The target is an N-acetyltransferase from Bacteroidota, possibly a single domain of a larger protein, and the binder is a 94-residue minibinder. All structures and binding outcomes here are computed, not measured.

Target sequence: MQFEELHTDRLILRKLTPEAYDYIFSTMDDAEIMELFGLSIEEQLEKEKNKYINGMTTFSITFANFLLIDRETGKTIGGCGYHTWVPLHRRAEIGYDLKHEEYKRKGLMTEAVAAVLDYGFKRMGLHRVEAIAADYNEPSIRIINKFGFTFEGTLRGHYNVEGVMEDSVMYSLLEHEYKKL

Starting binder: MFDVKITEEQKEEAIKVVKEKIEKMKDHPNAGAWFQSLYADQPEDPELKIKHLEVLLDFAKKSGRKEKLDFGGEKVSFEDLIKAIENQLKILKK

Modelled complex:
């Protein structure tokens, strides 16, 4: 099987499709799976196995989830993709994460988000992409602002983070705004 | 002609690929997730996108499937997907 991939200057974005999951879990051993997903402990591996066994119908299954692979090392360094996708209203929320501090602040996530935004507007038929971050998450907010998202407001008491109710900030980017970039 | 993007042969091949993927997914235990994946992978070219969506729409209407699919926290029925595809085609064909 050949994975579907997006390509940037420094990254390969490997798409996690149902076909990809079937291939991975039918042909690879635990060590290979952990390396592919960039996992470091067995608990993380068991979570991925559970997603697959449950038919990929859980919240963590999104159609456009991409593993971020560093071209120089071949290592999986994070993820970027969409969730909360509402096809009737042509909107979804973009999410991203880097696994290791050594890859942060090098513009890698900006590079990944650019490719995934392009995919969402051009390949998923999105009109509106939403981005939600904790109000103190300055690195995430800087990326959001680089792409010209519009601030829409503060979602008060939005998340329970280890017993503390935290605010989030909501941003959005519309298809016609993206096309002007 | 400098910018002929899509030939009739390319259109035929794109349709064939989508139909082949649909045939494979009918035997899959999680055919719904496969349909979601195909819907998420629309071609960028408007003419190919229209044909891709038309193939998916035809399958969705003829399949009779009633389950709701998890679109990353949203429960989306095949009825809702049909409406979404029809609305998108209307925009593309204007």
């Amino acid at each position: 099987m050949q994975f579907e991939e997006l390509h940037t200057d420094r990254l390969i974005l490997r798409k996690l499709t149902p076909e990809a999951y079937d291939y991975i879990f039918s042909t690879m051993d635990d060590a290979e799976i952990m390396e592919l997903f960039g996992l470091s402990i067995e608990e993380q591996l068991e979570k991925e196995k559970n997603k697959y066994i449950n038919g990929m119908t859980t919240f963590s299954i999104t159609f456009a989830n991409f593993l971020l692979i560093d071209r120089e090392t071949g290592k999986t360094i994070g993820g970027c993709g969409y969730h909360t996708w509402v096809p009737l209203h042509r909107r979804a929320e973009i999410g991203y994460d880097l696994k290791h501090e050594e890859y942060k602040r090098k513009g890698l996530m900006t590079e990944a988000v650019a490719a995934v935004l392009d995919y969402g507007f051009k390949r998923m038929g999105l009109h509106r992409v939403e981005a939600i971050a904790a109000d103190y998450n300055e690195p995430s907010i800087r990326i959001i602002n680089k792409f010209g998202f519009t601030f829409e407001g503060t979602l008060r008491g939005h998340y329970n983070v280890e017993g503390v109710m935290e605010d989030s900030v909501m941003y959005s980017l519309l298809e016609h705004e993206y096309k002007k970039l | 002609m400098f910018d002929v993007k899509i030939t009739e042969e390319q259109k035929e091949e794109a349709i064939k690929v989508v139909k082949e993927k649909i045939e494979k997914m009918k035997d899959h235990p999680n055919a719904g997730a496969w349909f979601q994946s195909l819907y998420a992978d629309q071609p960028e070219d408007p003419e190919l996108k229209i044909k891709h969506l038309e193939v998916l729409l035809d399958f969705a209407k003829k399949s009779g499937r009633k389950e709701k699919l998890d679109f990353g926290g949203e429960k989306v029925s095949f009825e809702d997907l049909i409406k979404a595809i029809e609305n998108q085609l209307k925009i593309l064909k204007k």

The site on the target includes an uncharged stretch running through Thr84, Trp85, Val86 and Pro87, the ring of Phe63, and a helical patch of Pro18, Glu19 and Asp22. Lys15, Lys122 and Arg123 supply positive charge, with Tyr119 nearby. Each variant is compared with the parent sequence, meaning the best design up to that point.

The Glu74→Tyr variant is predicted to bind more strongly than the starting design. In a binder loop, Glu74 lies against the target's Thr84, Trp85 and Val86, whereas tyrosine rests on Val86 alone. Since the contact narrows, the benefit may come from taking a negative charge off a surface that offers it no partner. This variant becomes the parent sequence.

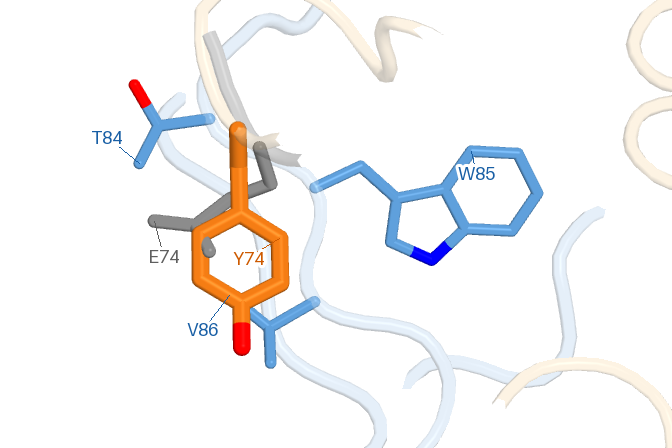
Glu74→Tyr beside the target's Thr84, Trp85 and Val86, with the old side chain gray, the new one orange and target residues blue. Each close-up shows one of several predicted models, with close polar atoms joined by dashes; the description keeps to bonds found in a majority of the models.

The computed verdict on Ala40→Arg is greatly reduced binding. Ala40, in the binder's second helix, touches the target's Trp85 and hydrogen-bonds to Tyr119 through its backbone. With arginine, the binder has no reliable placement. A long, positive side chain probably fits poorly where a methyl group sits, particularly so near the target's Arg123. Alanine stays.

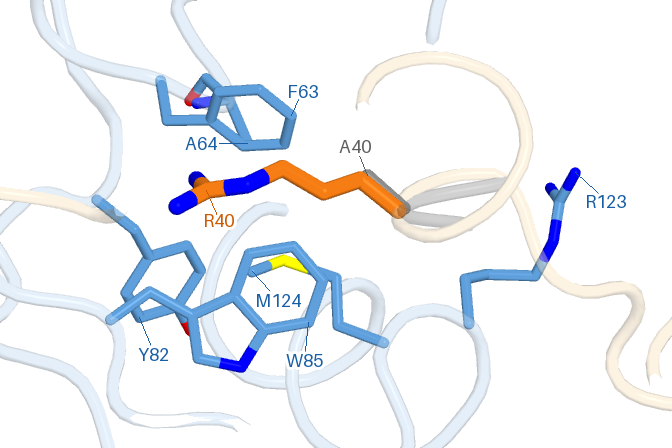
Ala40→Arg overlaid on the parent pose, near the target's Phe63, Trp85 and Arg123.

Ala40→Met/Glu44→Asp/Lys68→Phe is expected to weaken binding sharply. Methionine keeps alanine's contacts and also reaches the target's Phe63 and Ala64. The shorter Asp44 only grazes the target's Lys122 and Arg123, against which Glu44 rests, and binder position 68 makes no lasting contact either way. Crowding at 40 or lost reach at 44 could be responsible, and none of the edits is kept.

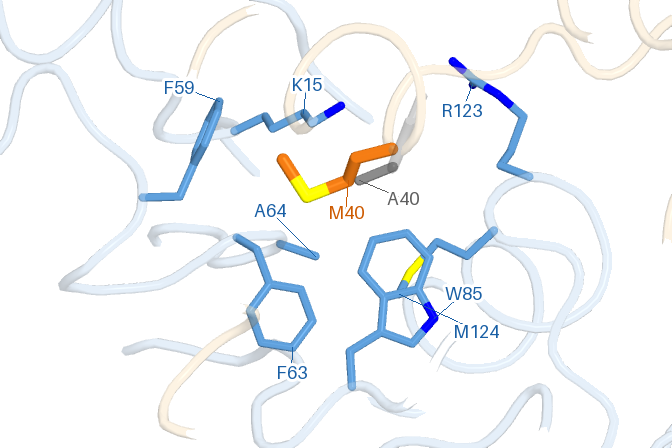
Ala40→Met among the target's Phe63, Ala64, Trp85 and Arg123.

Variant Phe71→Lys, assessed against the target, shows a predicted loss in affinity. The binder's Phe71 lays its ring on the target's Trp85 and Pro87 while its backbone pairs with Thr84 and Trp85. Lysine holds none of these contacts, and the hydrogen bonds from binder Gly72 to target Thr84 and from binder Asp41 to target Tyr119 also disappear. The ring likely anchors the loop so that its backbone can pair, and phenylalanine is retained.

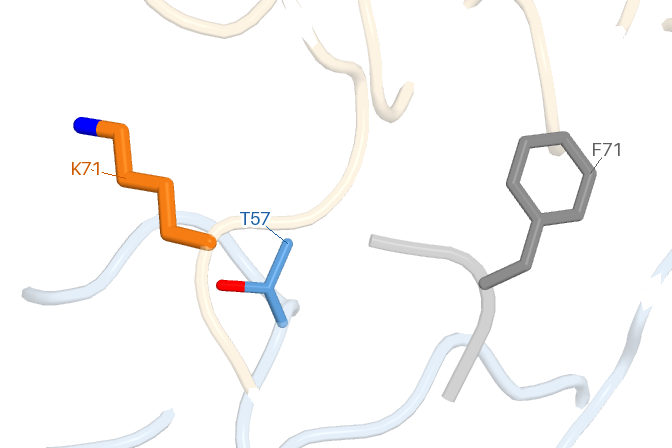
Phe71→Lys with the earlier binder overlaid on the new pose, near the target's Thr57.

The Asp41→Glu/Leu81→Lys/Gln88→Met variant is modelled as a much weaker binder than the parent sequence, with no dependable pose. In the parent, Asp41 forms salt bridges with the target's Lys15 and Arg123 and a hydrogen bond with Tyr119. In the binder's fourth helix, Leu81 covers the target's Pro87, and Gln88 just brushes Gly125. A longer acid may misalign the salt bridges, or lysine may spoil the nonpolar contact. The set is dropped without a single cause established.

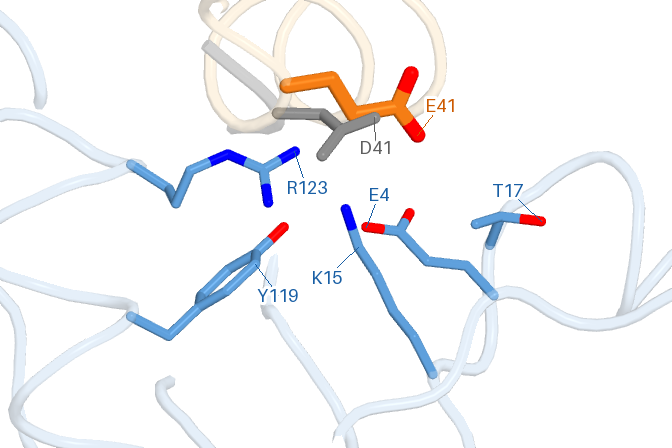
Asp41→Glu near the target's Glu4, Lys15, Tyr119 and Arg123.

For Trp34→Tyr, the predicted verdict is improved binding. Both rings sit on the target's Pro18 and Glu19 from the binder's second helix, but tyrosine adds a hydrogen bond to Asp22, which binder His28 gives up. The binder's Asn30 now meets the target's Met56, and its Ala33 and Ser37 meet Phe63. The smaller ring with a hydroxyl may let the helix settle closer. This variant becomes the parent sequence.

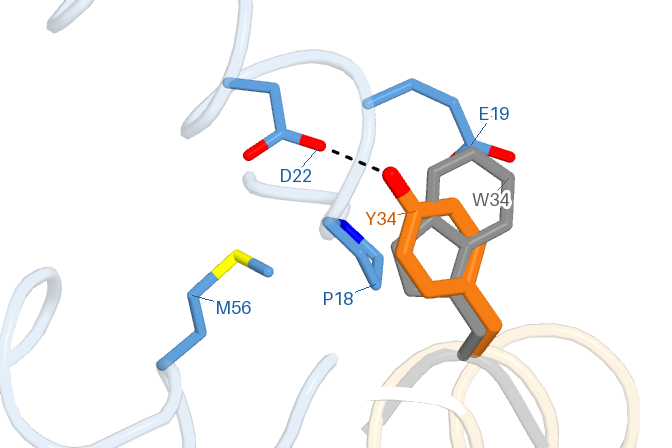
Trp34→Tyr with the target's Pro18, Glu19, Asp22 and Met56.

His52→Phe is expected to leave binding essentially unchanged. Neither side chain, in the binder's third helix, makes sustained contact with the target. The binder's Ala33 and Ser37 lose touch with the target's Phe63, apparently at little cost. The parent sequence keeps histidine.

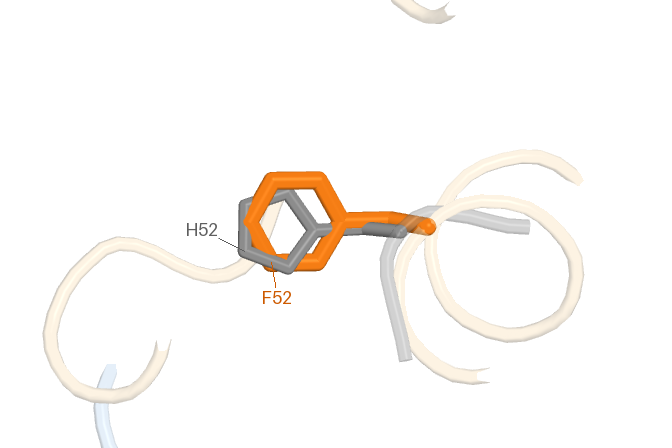
His52→Phe, with no target residue close enough to be drawn.

Variant Lys21→Arg/Gln36→Asn/Tyr39→Arg gives a large computed loss in affinity and no trustworthy pose. The binder's Lys21 has no regular target partner, but Gln36 lies on the target's Phe63 and hydrogen-bonds to its backbone, and Tyr39 rests on Trp85 and Pro87. Asparagine may fall short, and arginine may be a poor substitute for a ring against two other rings. Their effects cannot be separated, and all three edits are discarded.

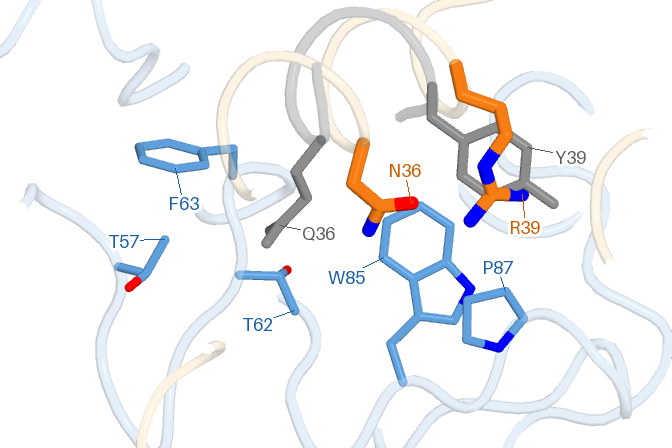
Tyr39→Arg and Gln36→Asn overlaid on the parent pose, near the target's Thr62, Phe63, Trp85 and Pro87.

The Ala40→Phe/Gln42→Asn/Glu44→Tyr variant is predicted to bind far more weakly than the parent sequence, and its placement is uncertain. The parent's Gln42 lies along the target's Arg123 and bonds to it through the backbone, while Glu44 rests on Lys122 and Arg123. Bulk at 40 is again a suspect, though shortening 42 or removing the acid at 44 could also matter. None is carried forward.

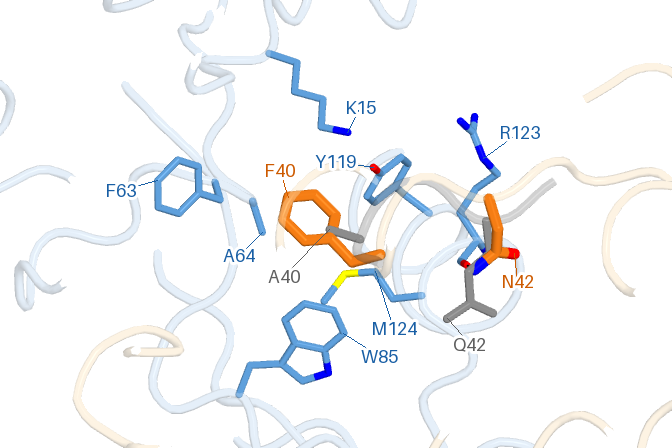
Ala40→Phe and Gln42→Asn near the target's Phe63, Trp85, Tyr119 and Arg123.

The modelled verdict on Pro43→Asp/Lys83→Phe/Ala84→Val is severely reduced binding, with no credible pose. The binder's Pro43 is only in marginal contact with the target's Lys122 and Arg123, as is Lys83 with Leu88, while Ala84 sits against Pro87. Branched valine may crowd that spot, or losing proline may loosen the binder loop. The parent sequence stands.

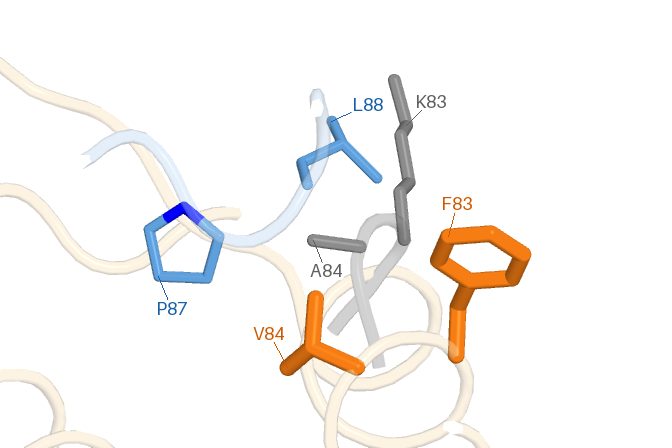
Ala84→Val and Lys83→Phe beside the target's Pro87 and Leu88.

Tyr34→Pro/Ala40→Gln/Tyr74→Phe is expected to weaken binding greatly, and no convincing complex forms. Proline removes the ring and hydroxyl that engage the target's Pro18, Glu19 and Asp22, and it tends to disrupt helices. Glutamine enlarges binder position 40, while phenylalanine merely removes the hydroxyl from a ring lying on the target's Thr84 and Val86. The first two seem the likelier causes, and the set is not adopted.

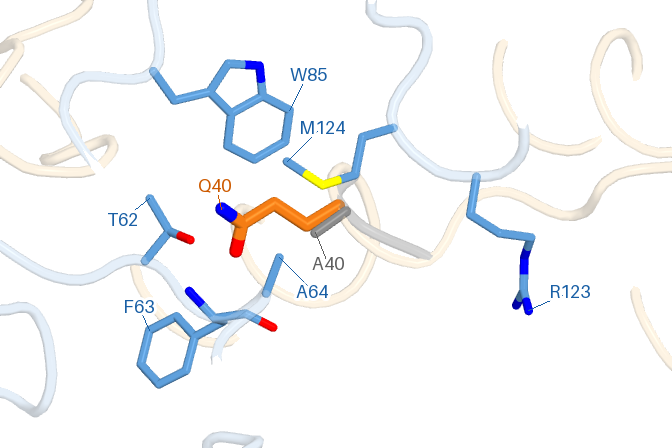
Ala40→Gln overlaid on the parent pose, near the target's Phe63, Trp85 and Arg123.

Variant Leu81→Tyr shows a steep predicted loss in affinity. Tyrosine still touches the target's Pro87, but binder Phe71 loses its backbone bond to target Trp85, and binder Ala33 and Ser37 leave target Phe63. Because those Phe63 contacts also vanish with His52→Phe, displacement of the Phe71 loop by the larger ring is the more plausible explanation. Leucine stays.

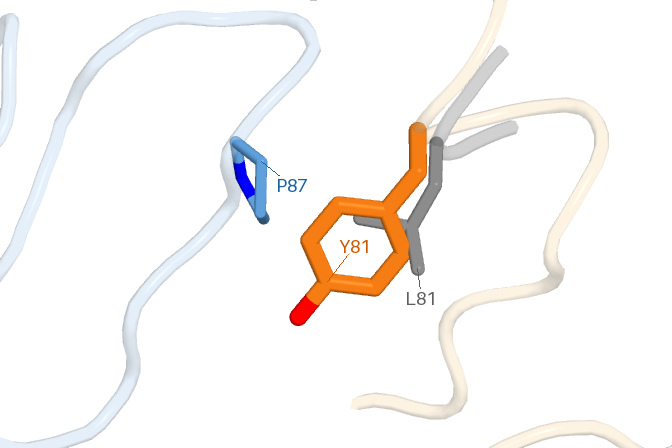
Leu81→Tyr next to the target's Pro87.

The Tyr34→Asp variant is computed to be a far weaker binder than the parent sequence, lacking any well-defined pose. Tyrosine covers the target's Pro18 and Glu19 and bonds to Asp22. Aspartate offers little surface for packing and is probably repelled by those two acids. Tyrosine is retained.

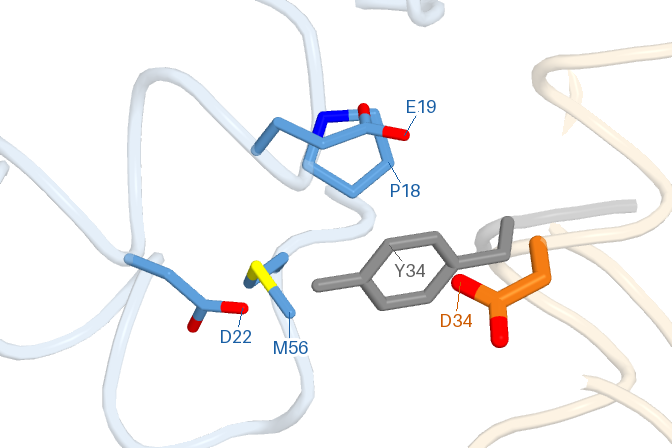
Tyr34→Asp overlaid on the parent pose, with the target's Pro18, Glu19, Asp22 and Met56.

The predicted verdict on Asp41→Trp/Tyr74→Gln/Ala84→Gln is much reduced binding, without a reliable placement. Tryptophan cannot replace the salt bridges to the target's Lys15 and Arg123. The glutamines put polar groups where the parent touches the target's Thr84, Val86 and Pro87. The lost charge pairing is a reasonable suspect, but it is not tested alone. These edits are dropped.

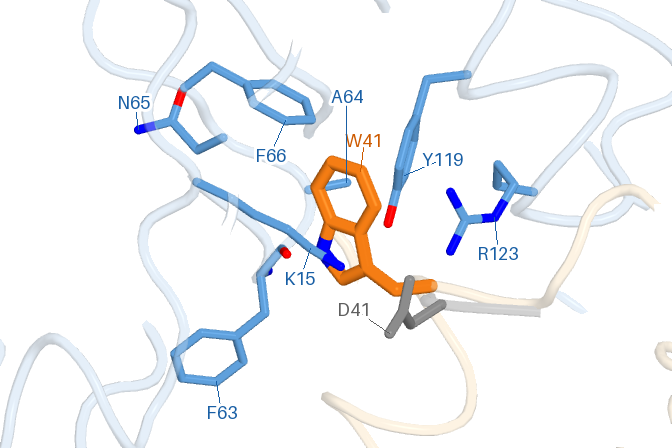
Asp41→Trp near the target's Lys15, Phe63, Tyr119 and Arg123.

Ala33→Val/Gln42→Leu/Tyr74→Ala is expected to strengthen binding. In the binder's second helix, Val33 contacts the target's Pro18 and Met56, where alanine touches Phe63. Leu42 preserves glutamine's packing and backbone bonds with the target's Arg123. Ala74 touches only the target's Thr84, to which binder Gly72 gains another hydrogen bond. Better nonpolar packing may explain the gain, though no single edit can be credited. All three are kept.

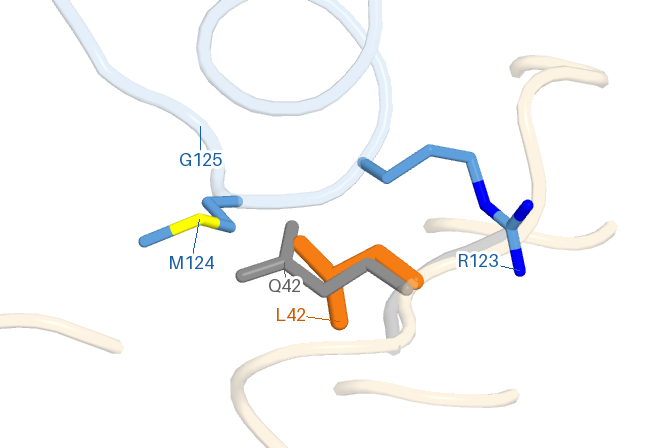
Gln42→Leu beside the target's Arg123, Met124 and Gly125.

This last variant is the best design overall. It differs from the start by Ala33→Val/Trp34→Tyr/Gln42→Leu/Glu74→Ala and is predicted to bind far better, with a confidently modelled interface.

Final binder: MFDVKITEEQKEEAIKVVKEKIEKMKDHPNAGVYFQSLYADLPEDPELKIKHLEVLLDFAKKSGRKEKLDFGGAKVSFEDLIKAIENQLKILKK

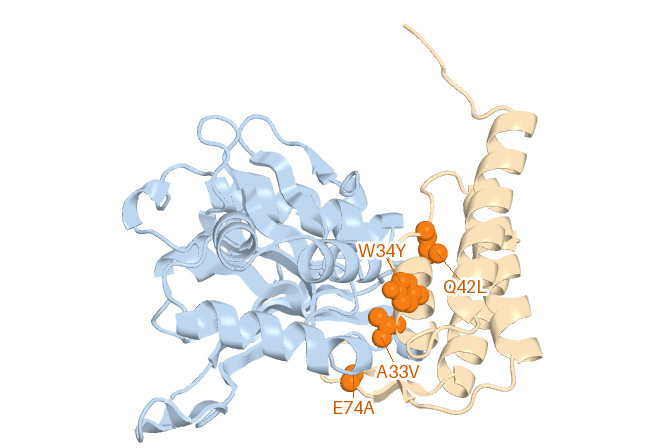
The final complex, with the target pale blue, the binder pale orange and side chains that differ from the start as orange spheres.

The predictions favor a binder that covers the target's Trp85 and Pro87 with an aromatic ring at position 71 and keeps that loop's backbone paired with Thr84 and Trp85. The best design surrounds this patch with its own Tyr39, Val76, Leu81 and Ala84. At binder position 34, tyrosine is preferred for packing on the target's Pro18 and reaching Asp22, with Val33 alongside. Position 40 appears to need a small side chain, since every enlargement tried belongs to a much poorer variant. The binder's Asp41 and Glu44 face the target's basic residues and are worth keeping, although neither is edited alone. Position 42 bonds through its backbone and accepts leucine, while 74 does well with uncharged tyrosine or alanine.

The predictions argue against an acid at binder position 34, arginine or probably any bulk at 40, lysine at 71 and tyrosine at 81.